Substitutions in a nanobody modelled against an HPt domain protein

The starting design was a 120-residue nanobody (VHH), set against a largely helical site on an HPt domain-containing protein from Eubacteriales. Every structure and every statement about binding here comes from computational prediction, not measurement.

Target sequence: MVDFHKLRELGFDSENAKERFLGSEEFYFSCMKIYIRANDIAKLTELCRACDWENALECVHTMKGSTGNLALYGLYSHYSAMTDLFRSGEPLKAASLLPEAQEMEEKMRSAAGFYSAPEDV

Starting nanobody: QVQLQESGGGLVQPGGSLRLSCAASGLTDNIIQESWYRQAPGKERELVATTIRFLGATQYADSVKGRFTISRDNAKNTVSLQMNSLKPEDTAVYYCNLRVYRGPKSYQYWGQGTQVTVSS

In silico complex, binder last:
Amino acid sequence: MVDFHKLRELGFDSENAKERFLGSEEFYFSCMKIYIRANDIAKLTELCRACDWENALECVHTMKGSTGNLALYGLYSHYSAMTDLFRSGEPLKAASLLPEAQEMEEKMRSAAGFYSAPEDV
Amino acid sequence: QVQLQESGGGLVQPGGSLRLSCAASGLTDNIIQESWYRQAPGKERELVATTIRFLGATQYADSVKGRFTISRDNAKNTVSLQMNSLKPEDTAVYYCNLRVYRGPKSYQYWGQGTQVTVSS
């Protein structure tokens, strides 16, 4: 079950999402589960720590597309900014945006009723 | 600007197969959803199949589940509809639809349509 009230704090656009997901909350939730289970925020975090900027760009660009599809415009805007910074050759500035992204990702997971495993750091 | 080029329509016998293709050019990074719709004479346009880009989720109309498969080729910017076990009630003009994201708004682009006719 998705807490759409909490999602609105992340810039969730219910009218846009309803149109794209055929009015189906079940379809929306299945798409959100795919994104959460991919756990791209953890992957992005590891890639940035390893200074693997080429793969970090690819990862965050995918996250931009996924969050845009989920109508989570706070996350989308954030990952769009990270994508632009990576592309302009400013990877350290892009990586500096990670802490806020991580907070928003945890809020999204809470809204979906989905928890990271206790061992995920 | 998105330009759409559809192909693959035609006349086929019941039980036959056709593959529709829709090639898109222009705004490749901004496509967020690809869909096929159809419209039979005297009926409203209906969604047949859709795929949500980056997430890989698909949805089909109940009338085509198990018979039709939507797919895409990222390298060619092509979305396809494989239509198997065709029935006379599948006869319609089929339209490619791309949804493109531009900030908080999305926009739809439609192909010209391709006729599929299933008759004995």
């Amino acid at each position: 079950m998705v807490d759409f009230h909490k999602l609105r704090e992340l810039g969730f656009d219910s009218e846009n999402a309803k149109e794209r997901f055929l009015g189906s909350e079940e379809f929306y939730f299945s798409c959100m589960k795919i994104y959460i289970r991919a756990n791209d925020i953890a992957k992005l975090t590891e890639l940035c720590r390893a200074c693997d900027w080429e793969n970090a760009l690819e990862c965050v660009h995918t996250m931009k597309g996924s969050t845009g599809n989920l109508a989570l415009y706070g996350l989308y805007s954030h990952y769009s900014a990270m994508t632009d910074l990576f592309r302009s050759g400013e990877p350290l500035k892009a990586a500096s945006l990670l802490p806020e992204a991580q907070e928003m990702e945890e809020k999204m997971r809470s809204a979906a009723g989905f928890y990271s495993a206790p061992e995920d750091v | 600007q998105v330009q759409l080029q559809e192909s693959g329509g035609g006349l086929v016998q019941p039980g036959g197969s056709l593959r529709l293709s829709c090639a898109a050019s222009g705004l490749t990074d901004n496509i967020i959803q690809e869909s096929w719709y159809r419209q039979a004479p005297g009926k409203e346009r209906e969604l047949v199949a859709t795929t949500i880009r980056f997430l890989g989720a698909t949805q089909y109309a109940d009338s085509v589940k198990g018979r039709f498969t939507i797919s895409r080729d990222n390298a060619k910017n092509t979305v396809s509809l494989q239509m198997n076990s065709l029935k006379p009630e599948d006869t319609a003009v089929y339209y490619c639809n791309l949804r493109v994201y531009r900030g908080p708004k999305s926009y739809q682009y439609w192909g010209q349509g391709t006729q599929v006719t299933v008759s004995s």

Residues are numbered sequentially along each chain, without an antibody numbering scheme. In the binder's CDR2, I52 lay against target F21, F27 and N69, F54 against G65, and L55 against Y35, S66 and L70. From CDR1, I32 and Q33 met target R20. From CDR3, R99 formed a salt bridge with target E19, and Y101 rested on target Y73 and Y76. Each variant was made from the baseline, the best design up to that point, and compared with it.

1. The first variant was I52L/F54W, in CDR2. I52 had touched target F21, F27 and N69, and F54 only G65. Predicted affinity was much higher, and the pair became the baseline. L52 met target F21, C31 and N69, while W54 covered H61, T62 and G65. The backbones of binder W54 and L55 now hydrogen-bonded to target N69, and that of R53 no longer did. A better-seated loop may explain the gain, but neither substitution can be credited alone.

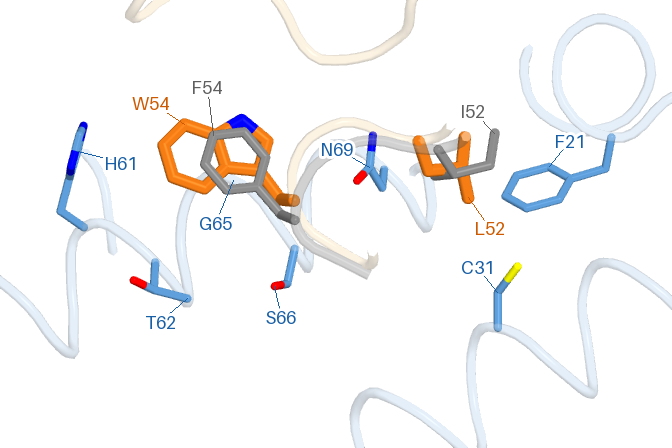
I52L/F54W near target F21, C31, H61, T62, G65 and N69, with old side chains gray, new ones orange and target residues blue. Throughout, dashed lines are the polar contacts of just the one model drawn; the text follows the consensus of the predictions, so the two can differ.

2. T28S/S106T changed a CDR1 residue with no steady target contact and a CDR3 serine hydrogen-bonded to target N16. The pair was expected to enhance affinity and was carried forward. T106 kept the bond, S28 remained out of contact, and binder I32 gained packing against target G68. These small differences do not clearly explain the improvement.

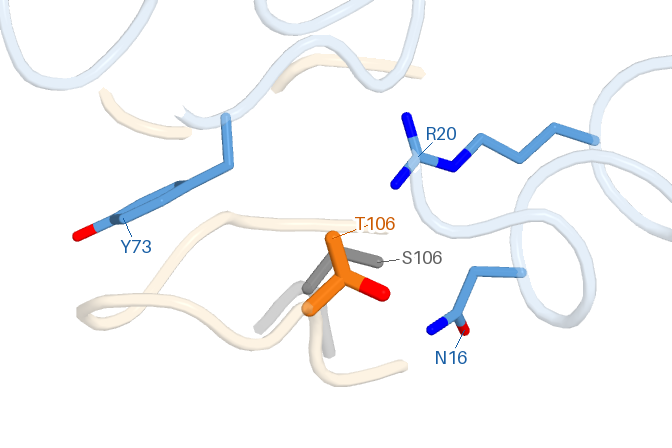
S106T with target N16, R20 and Y73.

3. Q33E/L52H altered two contact residues. Q33 in CDR1 had lain against target R20 and hydrogen-bonded to its backbone, and L52 had touched F21, C31 and N69. Predicted affinity fell sharply, so the baseline stood. No reliable binding pose emerged. A polar histidine may suit that largely hydrophobic patch poorly, though the glutamate could also have been responsible.

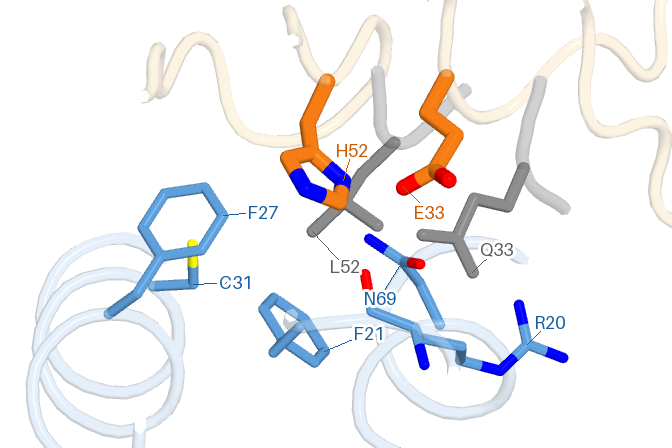
Q33E/L52H with target R20, F21, F27, C31 and N69.

4. W54S replaced the tryptophan lying over target H61, T62 and G65 with a small polar residue. Predicted affinity was higher, and this variant became the baseline. S54 nestled against target G65 and S66, hydrogen-bonded to the backbone of T62 and S66 and to the S66 side chain, and kept its backbone bond to N69. Binder Q33 also gained a hydrogen bond to target R20, and I32 packed against that arginine. A hydroxyl close to the helix probably offered more than the broad ring had.

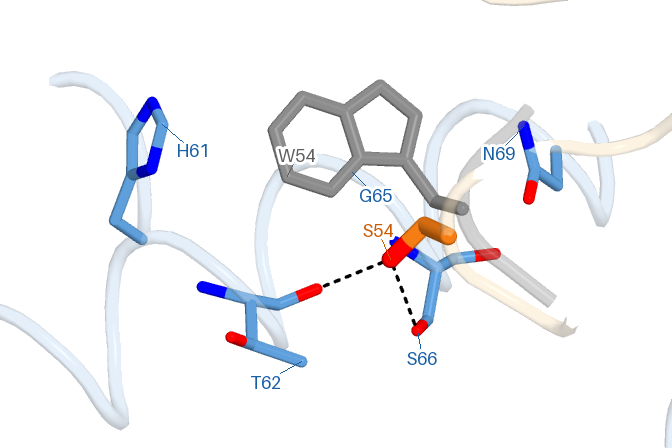
W54S with target H61, T62, G65, S66 and N69.

5. R99L removed a CDR3 arginine that paired with target E19 while lying against the like-charged R20. The substitution was expected to reduce affinity greatly and was dropped. L99 still touched target R20, but the salt bridge was gone. So were two CDR1 links, the salt bridge from binder D29 to target K64 and the hydrogen bond from binder N30 to target Y76. The cost may therefore have come from a wider disturbance of the interface.

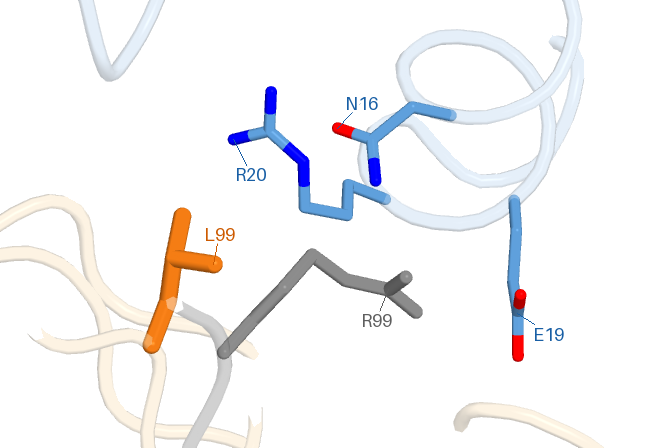
R99L with target N16, E19 and R20.

6. S54H put an imidazole in place of the serine that hydrogen-bonded to target T62 and S66. Predicted affinity was far lower, and serine stayed. H54 retained only the G65 contact and the backbone bond to target N69. Binder D29 also lost its salt bridge to target K64, and Q33 one of its bonds to target R20. The ring apparently could not reproduce the hydroxyl's bonding geometry.

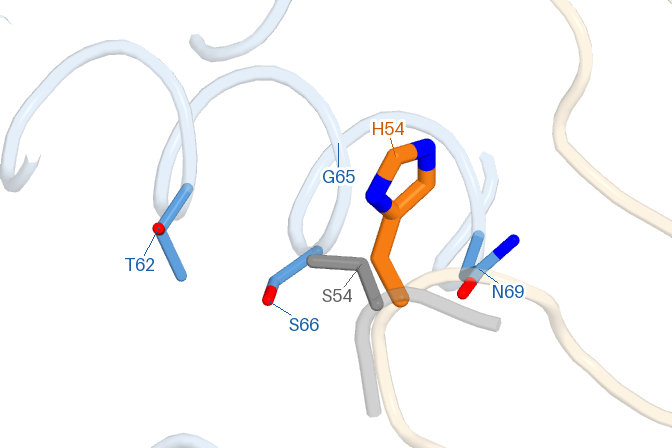
S54H with target T62, G65, S66 and N69.

7. D29G/I32L changed two CDR1 residues. D29 had hydrogen-bonded to target H61 and formed salt bridges with K64 and R87, while I32 had touched R20 and G68, with a backbone bond to N69. This pair was expected to reduce affinity and was not kept. G29 made no steady contact, and L32 lay against target G65, G68 and N69. Binder Y101 shifted from target Y73 toward K64 and G65, and binder N30 lost its bond to target Y76. Removing a carboxylate from two positive partners is a plausible cause, although it was not tested alone.

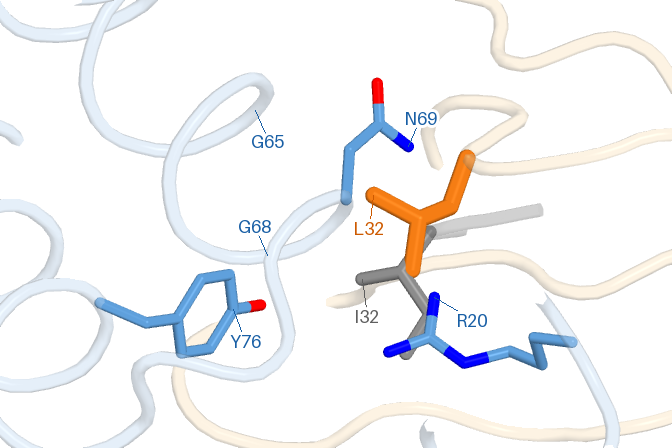
I32L with target R20, G65, G68, N69 and Y76.

8. S54N exchanged the hydroxyl bonded to target T62 and S66 for an amide. Predicted affinity dropped steeply, leaving the baseline unchanged. N54 kept the contact with target G65 and the backbone bond to N69, but made none of serine's other hydrogen bonds. Polarity alone seemed insufficient, perhaps because the longer side chain placed its donor and acceptor poorly.

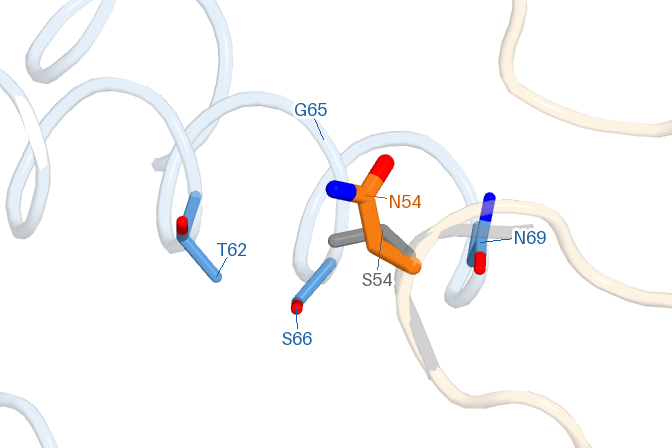
S54N with target T62, G65, S66 and N69.

9. S54A simply removed the hydroxyl that reached target T62 and S66. A large reduction in affinity was expected, and the variant was set aside. A54 touched target G65 and kept the backbone bond to N69, while binder Q33 lost a bond to target R20. Because alanine is also small, this comparison suggested that serine's advantage came from hydrogen bonding more than from size.

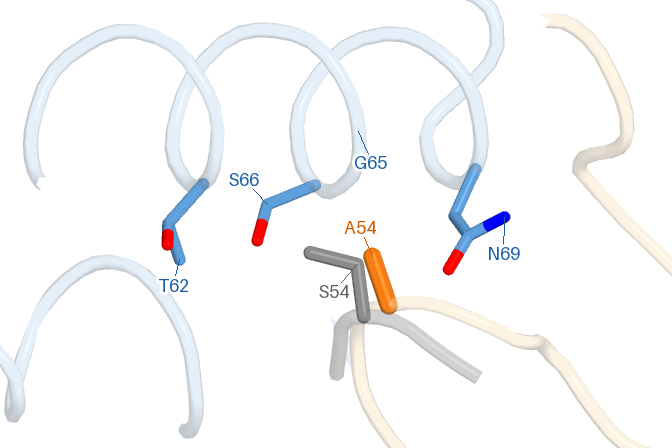
S54A with target T62, G65, S66 and N69.

10. R99Y put an aromatic ring in place of the arginine beside target E19 and R20. Predicted affinity was essentially unchanged, and the baseline kept R99. Y99 lay against target R20 with no salt bridge to E19, so that bridge appeared dispensable. Unlike leucine, tyrosine left the binder's D29 and N30 links intact. Its flat ring may also have suited the neighbouring arginine, while removing a clash of like charges.

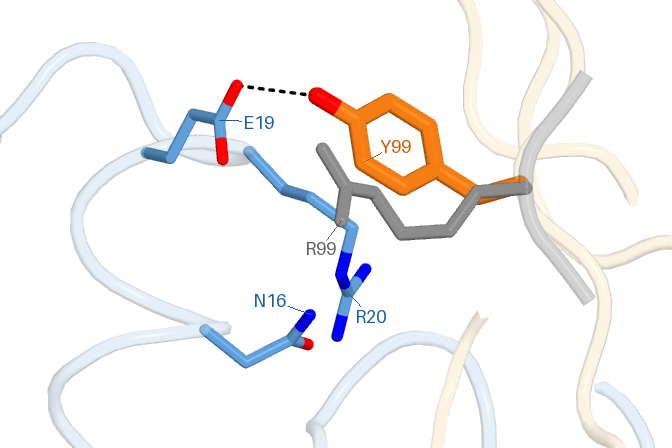
R99Y with target N16, E19 and R20.

11. R53S/Y101N combined a CDR2 substitution, where R53 only grazed target N69, with one in CDR3, where Y101 rested on target Y73 and Y76. Predicted affinity was much lower, and the pair was discarded. S53 had no steady contact, and N101 reached only Y76. Binder D29, N30 and I32 lost their links to target K64, Y76 and R20, respectively. The missing aromatic ring was the likelier cause, but this variant could not separate the two.

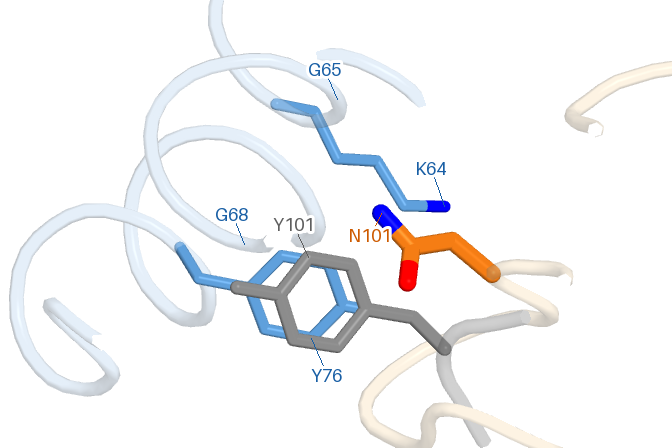
Y101N with target K64, G65, G68 and Y76, the old binder laid onto the new pose.

12. R53S was then made alone, shortening the arginine that brushed target N69. It was expected to enhance affinity and joined the baseline. S53 still made only slight contact, but binder I32 gained packing on target Y76, and binder L55 on target I34. The benefit was probably indirect, through the way the loops settled. This result also pointed to Y101N as the harmful half of the preceding pair.

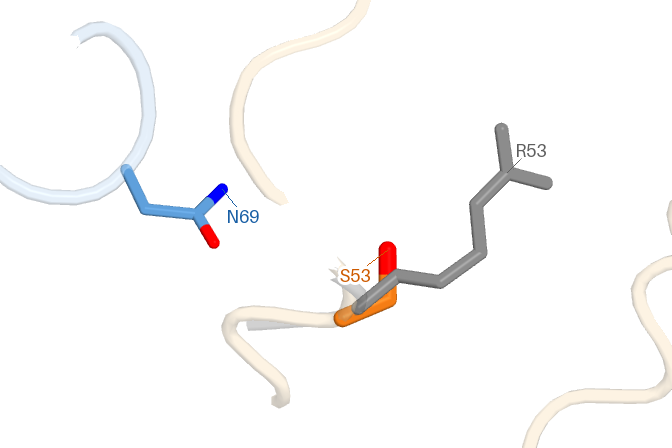
R53S beside target N69.

13. Q108Y changed a CDR3 glutamine that had no steady contact with the target. Predicted affinity was far lower, so glutamine was retained. The variant yielded no dependable pose, and the contacts do not explain why. Lying outside the contact surface evidently did not make a position safe to change.

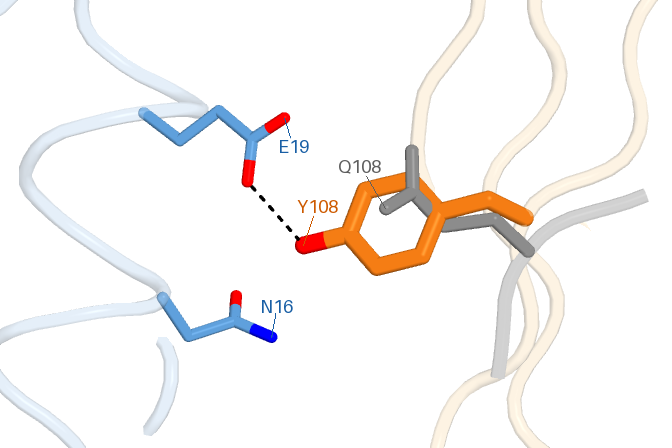
Q108Y with target N16 and E19.

14. S54V/L55F enlarged two adjacent CDR2 residues. In this baseline S54 touched target G65, L55 sat among C31, I34, Y35, S66, N69 and L70, and both backbones bonded to N69. The pair was expected to reduce affinity severely and was not adopted. The complex could not be modelled with confidence. Valine lacks serine's hydroxyl, and phenylalanine may have overfilled the leucine's pocket, so either could have been at fault.

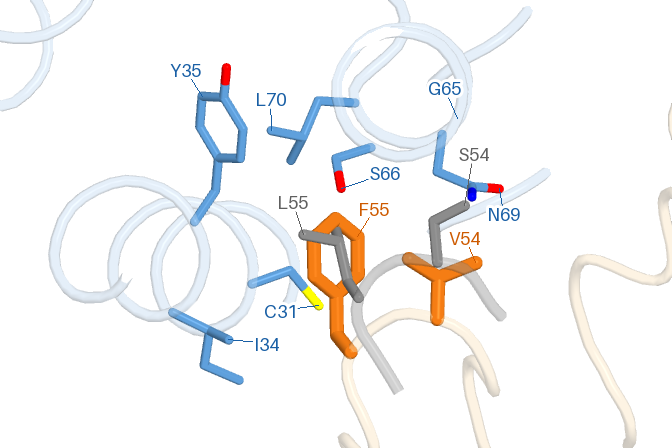
S54V/L55F with target C31, I34, Y35, G65, S66, N69 and L70.

15. Y101D placed a carboxylate where the binder's tyrosine met target Y73 and Y76. Predicted affinity fell a long way, and tyrosine stayed. D101 still touched both rings, but binder N30 lost its bond to target Y76, and binder I32 its packing on target G68 and Y76. As with asparagine, a short polar side chain probably served this aromatic surface poorly and gave the neighbouring CDR1 less support.

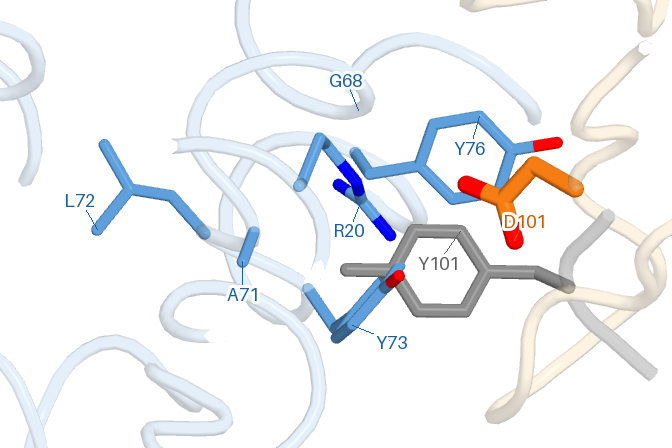
Y101D with target R20, G68, A71, L72, Y73 and Y76.

16. G103S/P104G altered two CDR3 residues that met target Y73, G103 through a backbone hydrogen bond and P104 through packing. Predicted affinity was lower, and the baseline held. Neither new residue made steady contact. Binder I32 gained contacts with target R20 and Y73, while binder L55 lost target C31. The glycine and proline together may have held the loop in a shape that fitted Y73.

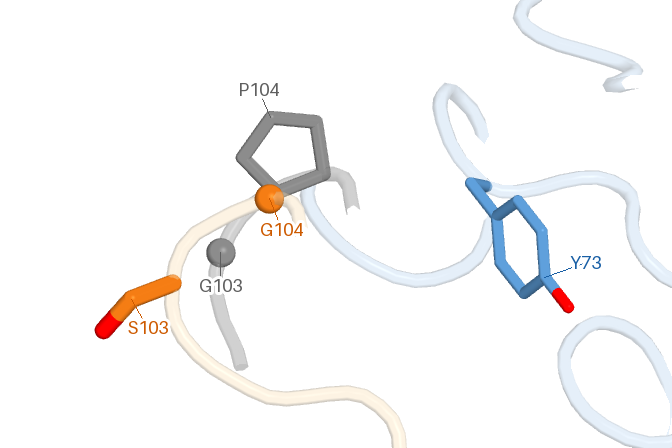
G103S/P104G beside target Y73.

The best design overall was variant 12, which differed from the start by T28S/I52L/R53S/F54S/S106T. Its interface was modelled with confidence, and its predicted affinity was much higher than that of the starting nanobody.

Final nanobody: QVQLQESGGGLVQPGGSLRLSCAASGLSDNIIQESWYRQAPGKERELVATTLSSLGATQYADSVKGRFTISRDNAKNTVSLQMNSLKPEDTAVYYCNLRVYRGPKTYQYWGQGTQVTVSS

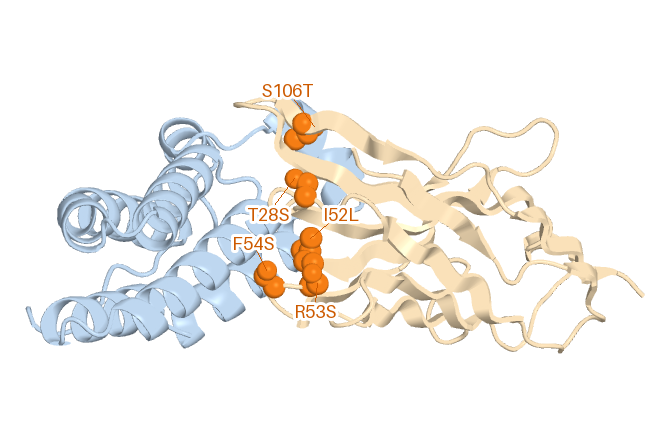
The whole final complex, with the target pale blue, the binder pale orange and the side chains that differ from the start as orange spheres.

Against this target, the predictions favored a CDR2 with leucines at binder positions 52 and 55, facing the hydrophobic surface around target F21, F27, C31, I34, Y35 and L70, and with backbone hydrogen bonds to target N69. Serine was preferred at 54, probably for its hydroxyl, although its bonds to target T62 and S66 were not evident in the final model. Serine also did better than arginine at 53.

Elsewhere, the favored design had an acidic D29 facing target K64 and R87, an N30 bonded to target Y76, and I32 and Q33 against target R20. Its CDR3 met the target's Y73 and Y76 with an aromatic Y101, helped at Y73 by G103 and P104. Binder position 99 accepted arginine or tyrosine.

The predictions argued against histidine, asparagine or alanine at binder position 54, leucine at 99, short polar residues at 101 and tyrosine at 108. Q33E/L52H, D29G/I32L, S54V/L55F and G103S/P104G were disfavored only as pairs. More broadly, predicted affinity was lower in every variant that broke the link from binder D29 to target K64 or from binder N30 to target Y76, even when the substitution lay in another loop.